# Redesigning a nanobody against a helix-turn-helix regulator

The target is a helix-turn-helix transcriptional regulator from Bacillales, or possibly one domain of it.

Target: MKLNEWLLNYRKDSGLTQQEVADKAGMARTTYSSIEQGRRKPSVAKAMRIASLLGFKWTLFFDEKLRDSSHCFEDKKVKT

Starting nanobody: QVQLVESGGGLVQPRGSLRLSCAASGFTLEGTVNSWYRQAPGKEREMVSTIIDLLGYINYSDSVKGRFTISRDNAKNTVYLHMNSLKPEDTAVYYCNARSAFIDPWGQGTQVTVSS

Here is the predicted structure of the unmutated complex.
């Protein structure tokens, strides 16, 4: 299973542990860990709770193209 | 019309202080995750400080801990970065970000330069 580095980075920027995210998002730590490691996709409800907590678009869990375009460190490559 | 407008950057002497401001319009900062990031020439953008309003959590990068303070004034819909004991290595463009499950606006950035 592929590690969800984008999710790991959002959690690291927040300063939260996996346990803290799990507690606040209403799930077991092992469930959250499996989601972050890419072993399990969250339900839409879990996705929205994690996304609201860490501050990213919940659809990032389900669309690889959106994940690439929604990374929080996008530089200013496209200028008008 | 979701917008963030940064201000307060400038040139400052070492060990000086600055306060950066980030005023939001078109949405309420309360309830979002608010961060300051910075990018120095030739370096990757890095997180400086983050507030998670729903948890009352504040995180600082190790490089700024004890020197910088993030705060938010909900009445003014504005987040601040109070920078003290500034060093030349703090020289960077500082960016404000507010994000939720649905939006992720960024400011244009404000330059902070700490002279030697």
């Amino acid at each position: 299973m592929k590690l969800n580095e984008w999710l790991l980075n959002y959690r690291k920027d927040s300063g939260l542990t996996q346990q803290e995210v799990a507690d606040k998002a209403g799930m077991a730590r092992t469930t959250y860990s499996s989601i972050e490691q890419g072993r399990r996709k969250p339900s839409v409800a879990k996705a929205m709770r994690i996304a609201s907590l860490l501050g990213f678009k919940w659809t990032l869990f389900f669309d690889e193209k959106l994940r690439d375009s929604s990374h929080c460190f996008e530089d200013k490559k496209v200028k008008t | 019309q979701v917008q963030l407008v940064e201000s307060g950057g400038g040139l400052v002497q070492p060990r000086g202080s600055l306060r950066l401001s980030c005023a939001a319009s078109g949405f309420t900062l309360e309830g979002t995750v608010n961060s300051w990031y910075r990018q120095a020439p030739g370096k990757e953008r890095e997180m400086v400080s983050t507030i998670i309003d729903l948890l009352g959590y504040i995180n600082y990068s190790d490089s700024v801990k004890g020197r910088f303070t993030i705060s938010r004034d909900n009445a003014k819909n504005t987040v601040y970065l109070h920078m003290n004991s500034l060093k030349p290595e703090d020289t960077a463009v500082y960016y404000c970000n507010a994000r939720s499950a649905f939006i992720d606006p960024w400011g244009q950035g404000t330059q902070v330069t700490v002279s030697s």

The target site spans helical residues, including Tyr10, Asp13, Ser14, Lys24 and Ser52 to Leu54, and loops carrying Gly15, Leu16 and Gly55 to Lys57.

All structures and binding effects here are computed, not measured. Each mutant is built on the incumbent, the best design so far. Replacements are in the nanobody, which is numbered sequentially.

## Tyrosine 57 to leucine, serine 100 to leucine

Computed scoring places this double leucine mutant below the starting design. Neither molecule docks convincingly, so contacts cannot explain the effect of these CDR2 and CDR3 replacements.

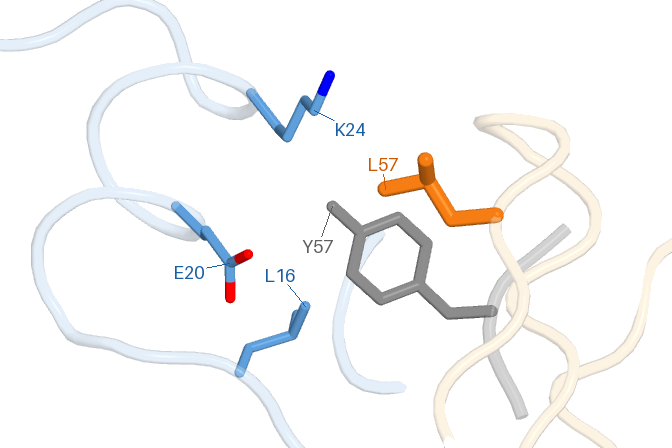
Tyrosine 57 to leucine, with the old side chain gray, the new one orange, and target Leu16, Glu20 and Lys24 blue. Dashes in these pictures mark polar contacts in a single prediction; the text counts only contacts that most of the models share.

## Aspartate 104 to serine

The Ser104 mutant is predicted to bind about as tightly as the incumbent and is not kept. CDR3 loses a negative charge, and the serine only grazes target Lys57.

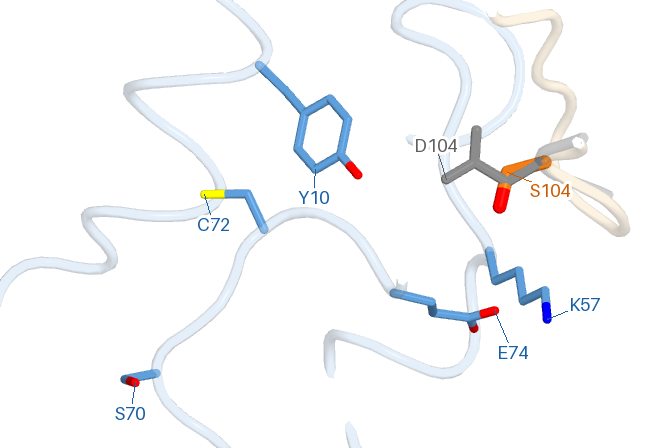
Aspartate 104 to serine, with target residues including Tyr10 and Lys57.

## Leucine 54 to glutamine

Modelled with the target, the Gln54 mutant seems no different as a binder, so the incumbent stays. The polar CDR2 side chain merely brushes target Ser52 and Leu53.

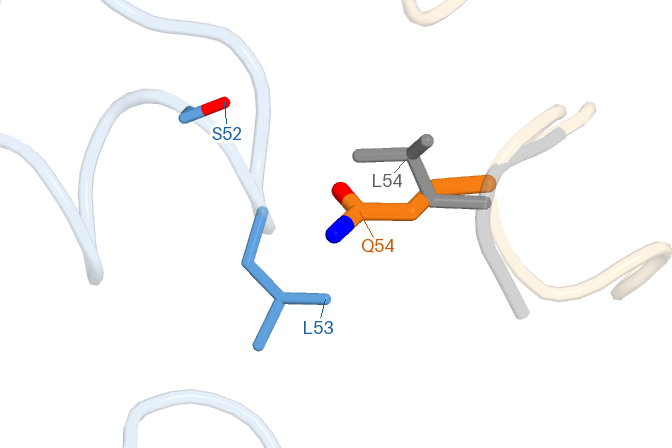
Leucine 54 to glutamine, with target Ser52 and Leu53.

## Alanine 101 to aspartate

The Asp101 mutant ranks about level with the incumbent for predicted binding and is set aside. With this extra charge in CDR3, the binding mode remains uncertain.

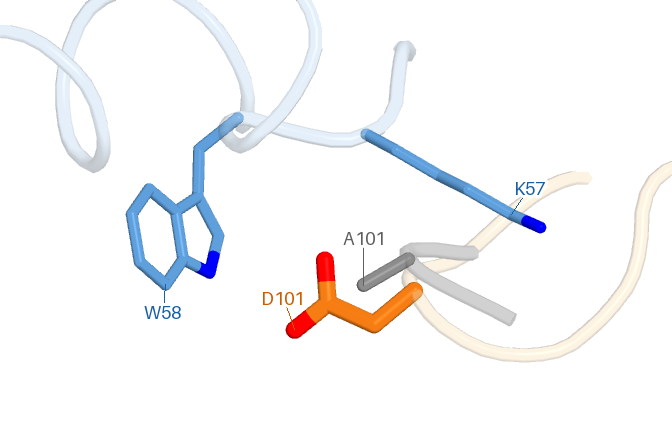
Alanine 101 to aspartate, with target Lys57 and Trp58, the old binder overlaid on the new pose.

## Leucine 55 to phenylalanine, aspartate 104 to asparagine

In simulations, the Phe55/Asn104 mutant binds about as favorably as the incumbent. It still has no reliable placement, and neither replacement is kept.

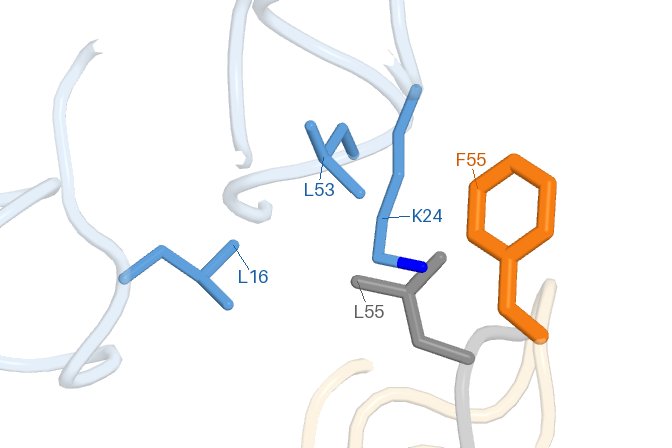
Leucine 55 to phenylalanine, with target Leu16, Lys24 and Leu53.

## Leucine 55 to aspartate

With Asp55, the modelled interface is plausibly more stable, and this mutant becomes the incumbent. The aspartate has no consistent target partner, so its own contacts do not explain the gain. The complex does now have a defined arrangement, with CDR3 against target Gly55, Phe56 and Trp58.

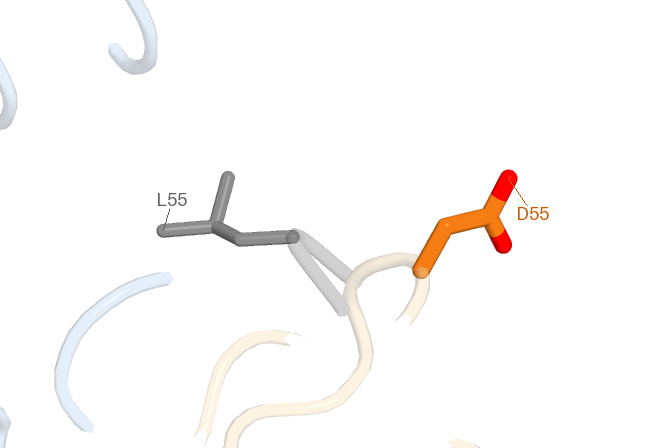
Leucine 55 to aspartate, the old binder overlaid on the new pose, with no target residue close enough to draw.

## Serine 100 to alanine

Computed scoring puts the Ala100 mutant below the incumbent. Binder Ser100 makes a backbone-to-backbone hydrogen bond with target Phe56, whereas the mutant cannot be placed reliably. Alanine has the same backbone groups, so the hydroxyl may matter indirectly, perhaps by shaping CDR3.

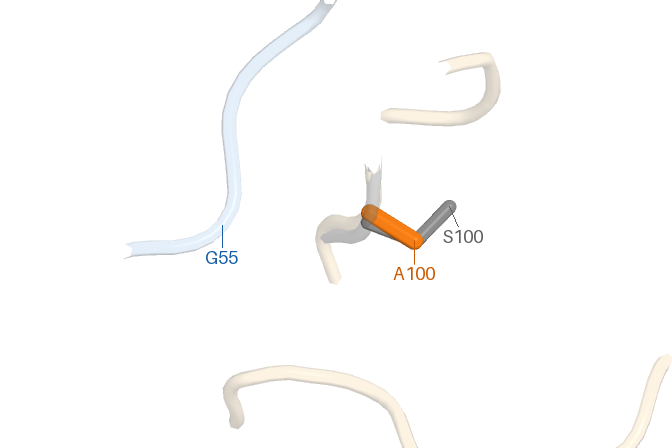
Serine 100 to alanine, overlaid on the earlier pose, with target Gly55.

## Arginine 99 to glutamine, serine 100 to tyrosine

The Gln99/Tyr100 mutant is predicted to bind far more loosely than the incumbent. Binder Arg99 lies against target Tyr10 and Gly55 and hydrogen-bonds to the target backbone at Leu54 and Gly55. The mutant has no dependable docking. Glutamine's shorter reach or tyrosine's bulk could be responsible.

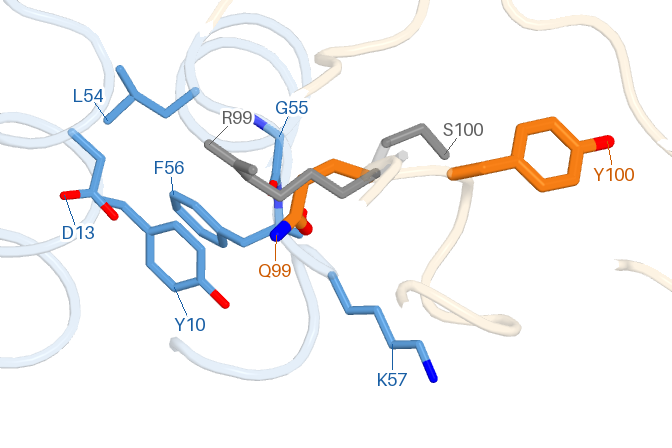
Arginine 99 to glutamine and serine 100 to tyrosine, overlaid on the earlier pose, with target residues including Tyr10, Leu54 and Gly55.

## Leucine 54 to isoleucine, serine 100 to asparagine, alanine 101 to glutamine, aspartate 104 to asparagine

Modelled in complex, this quadruple mutant is seemingly a stronger binder, and all four replacements carry forward. Binder Ile54 rests against target Leu53, which leucine only skimmed. Binder Asn100 and Gln101 give up backbone hydrogen bonds to target Phe56 and Trp58, while binder Asn104 stays peripheral.

Elsewhere, binder Thr50 meets target Ser14, and binder Tyr57 moves from target Gly15 to Glu20 and Lys24. Closer CDR2 contact may outweigh a looser CDR3, but no single replacement can take the credit.

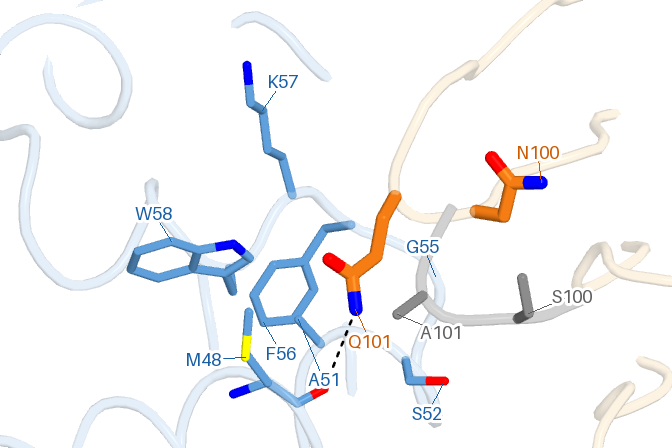
Alanine 101 to glutamine and serine 100 to asparagine, with target residues including Gly55 to Trp58.

## Tyrosine 57 to threonine, phenylalanine 102 to tyrosine

Benchmarked against the incumbent, the Thr57/Tyr102 mutant ranks far higher for predicted binding and takes its place. Binder Tyr57 lies on target Leu16 and Lys24 and hydrogen-bonds to Glu20; the smaller threonine instead hydrogen-bonds to that lysine. Neither ring at binder position 102 holds a target contact. That points toward threonine, although the two replacements are not tested separately.

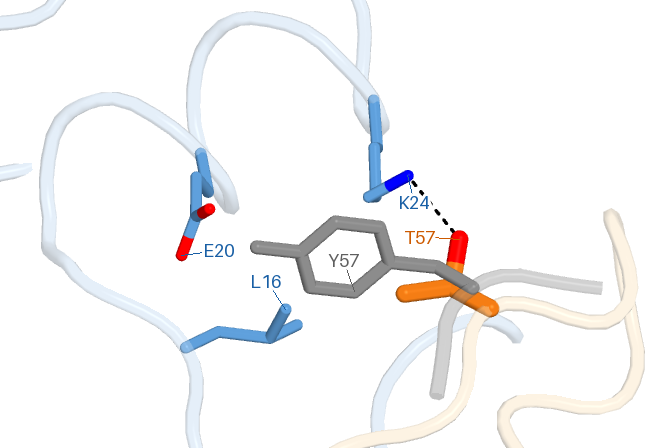
Tyrosine 57 to threonine, with target Leu16, Glu20 and Lys24.

## Asparagine 100 to histidine, glutamine 101 to aspartate

In simulations, the His100/Asp101 mutant binds far less favorably than the incumbent. The new residues add backbone hydrogen bonds to target Gly55 and Lys57, while binder Ile52 leaves target Ser14. With other contacts also gained, the interface does not readily explain so large a drop.

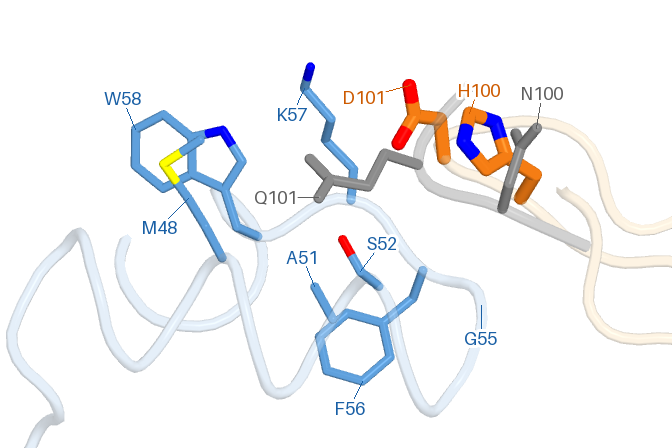
Asparagine 100 to histidine and glutamine 101 to aspartate, with target residues including Gly55 and Lys57.

## Serine 35 to tyrosine

With Tyr35 in CDR1, the modelled interface is plausibly far less stable. Serine hardly reaches target Asp13, whereas tyrosine presses on both Asp13 and Ser14. Binder Thr50, Ile52 and Ile54 lose contacts with target Asp13, Ser14 and Ser52, respectively, suggesting that the ring wedges the surfaces apart.

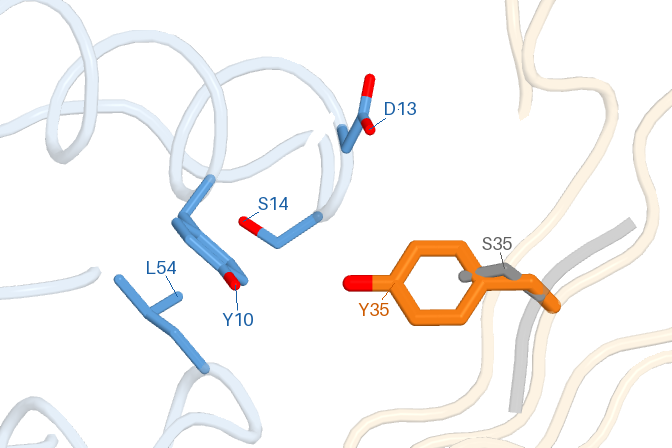
Serine 35 to tyrosine, with target Tyr10, Asp13, Ser14 and Leu54.

## Aspartate 55 to asparagine

Computed scoring places the Asn55 mutant far below the incumbent. By this stage, binder Asp55 forms a salt bridge with target Lys24. Asparagine, similar in size but neutral, only leans on the lysine. The nanobody shifts, and its Tyr37, Thr50 and Ile54 lose some packing. The charge probably helps anchor this arrangement.

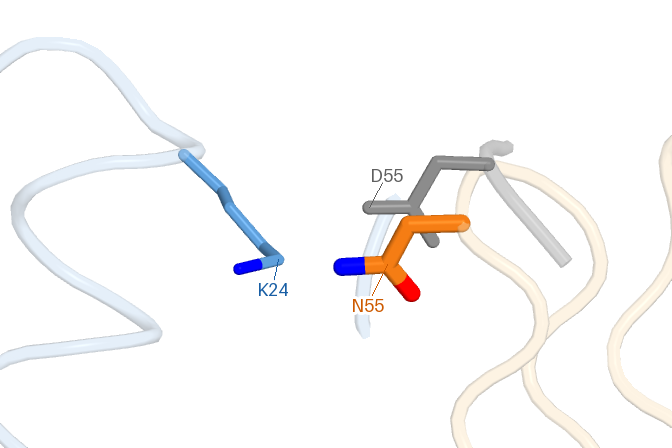
Aspartate 55 to asparagine, with target Lys24.

## Asparagine 100 to lysine

The Lys100 mutant is expected to be a looser binder than the incumbent. Asparagine lightly touches target Gly55 to Lys57, while lysine grazes only Gly55, and binder Ile52 loses target Ser14. A long, positive side chain may sit poorly near target Lys57.

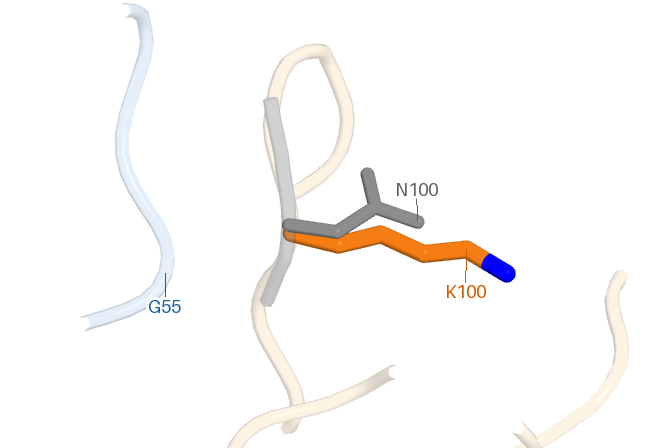
Asparagine 100 to lysine, with target Gly55.

## Isoleucine 54 to proline, asparagine 59 to aspartate

Modelled with the target, the Pro54/Asp59 mutant seems a far weaker binder. The incumbent's Ile54 covers target Ser52 and Leu53, and its Asn59 hydrogen-bonds to the target backbone at Ser14 and Gly15. The mutant finds no convincing placement. Proline may distort CDR2, or the loss of asparagine's hydrogen-bond donor may be the cause.

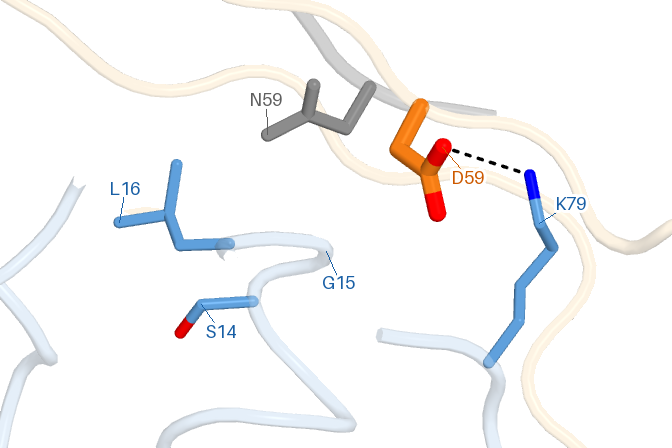
Asparagine 59 to aspartate, with target residues including Ser14, Gly15 and Leu16.

## Aspartate 55 to isoleucine, asparagine 100 to serine, tyrosine 102 to phenylalanine, asparagine 104 to serine

Against the incumbent, this quadruple mutant ranks far lower for predicted binding. Binder Ile55 trades the salt bridge for packing against target Leu16, Lys24 and Leu53. The nanobody moves, and its Thr57 loses the hydrogen bond to target Lys24. The three CDR3 positions make little contact before or after, so lost charge is a likely contributor, as the Asn55 mutant also suggests.

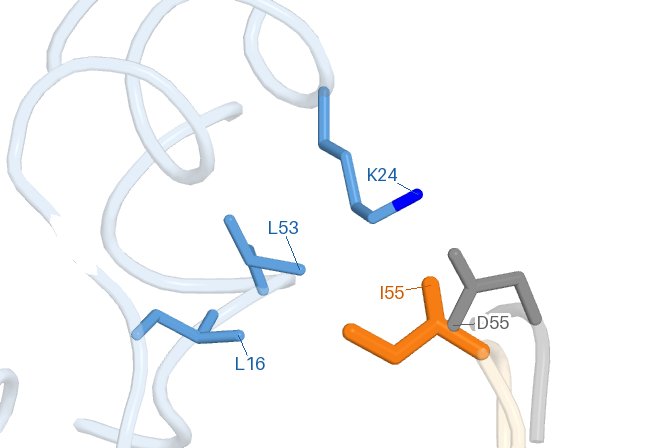
Aspartate 55 to isoleucine, with target Leu16, Lys24 and Leu53.

## What this target wants from a binder

The best design is the Thr57/Tyr102 mutant, which also carries Ile54, Asp55, Asn100, Gln101 and Asn104. It has a confidently modelled interface and is predicted to bind far better than the start.

Final nanobody: QVQLVESGGGLVQPRGSLRLSCAASGFTLEGTVNSWYRQAPGKEREMVSTIIDIDGTINYSDSVKGRFTISRDNAKNTVYLHMNSLKPEDTAVYYCNARNQYINPWGQGTQVTVSS

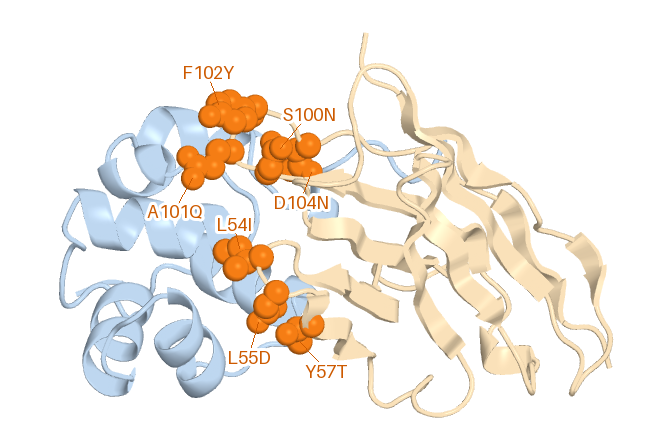
The final complex, with the target pale blue, the binder pale orange, and side chains that differ from the start as orange spheres.

The predictions favor a largely polar interface. Target Lys24 is best met by a negative charge at binder position 55 and a small hydrogen-bonding side chain at 57. A branched hydrophobic residue at binder position 54 suits target Ser52 and Leu53. Binder Tyr37, Met47, Thr50, Ile52 and Asn59 surround target Asp13 to Gly15 with packing and hydrogen bonds. The binder's long Arg99 reaches target Tyr10, Ser14 and the Leu54 backbone, while its Gln101 rests on target Lys57.

The predictions also favor a small residue at binder position 35 and a compact polar one at 100. They disfavor bulk at either place, or losing the charge at 55, even when the replacement brings new contacts.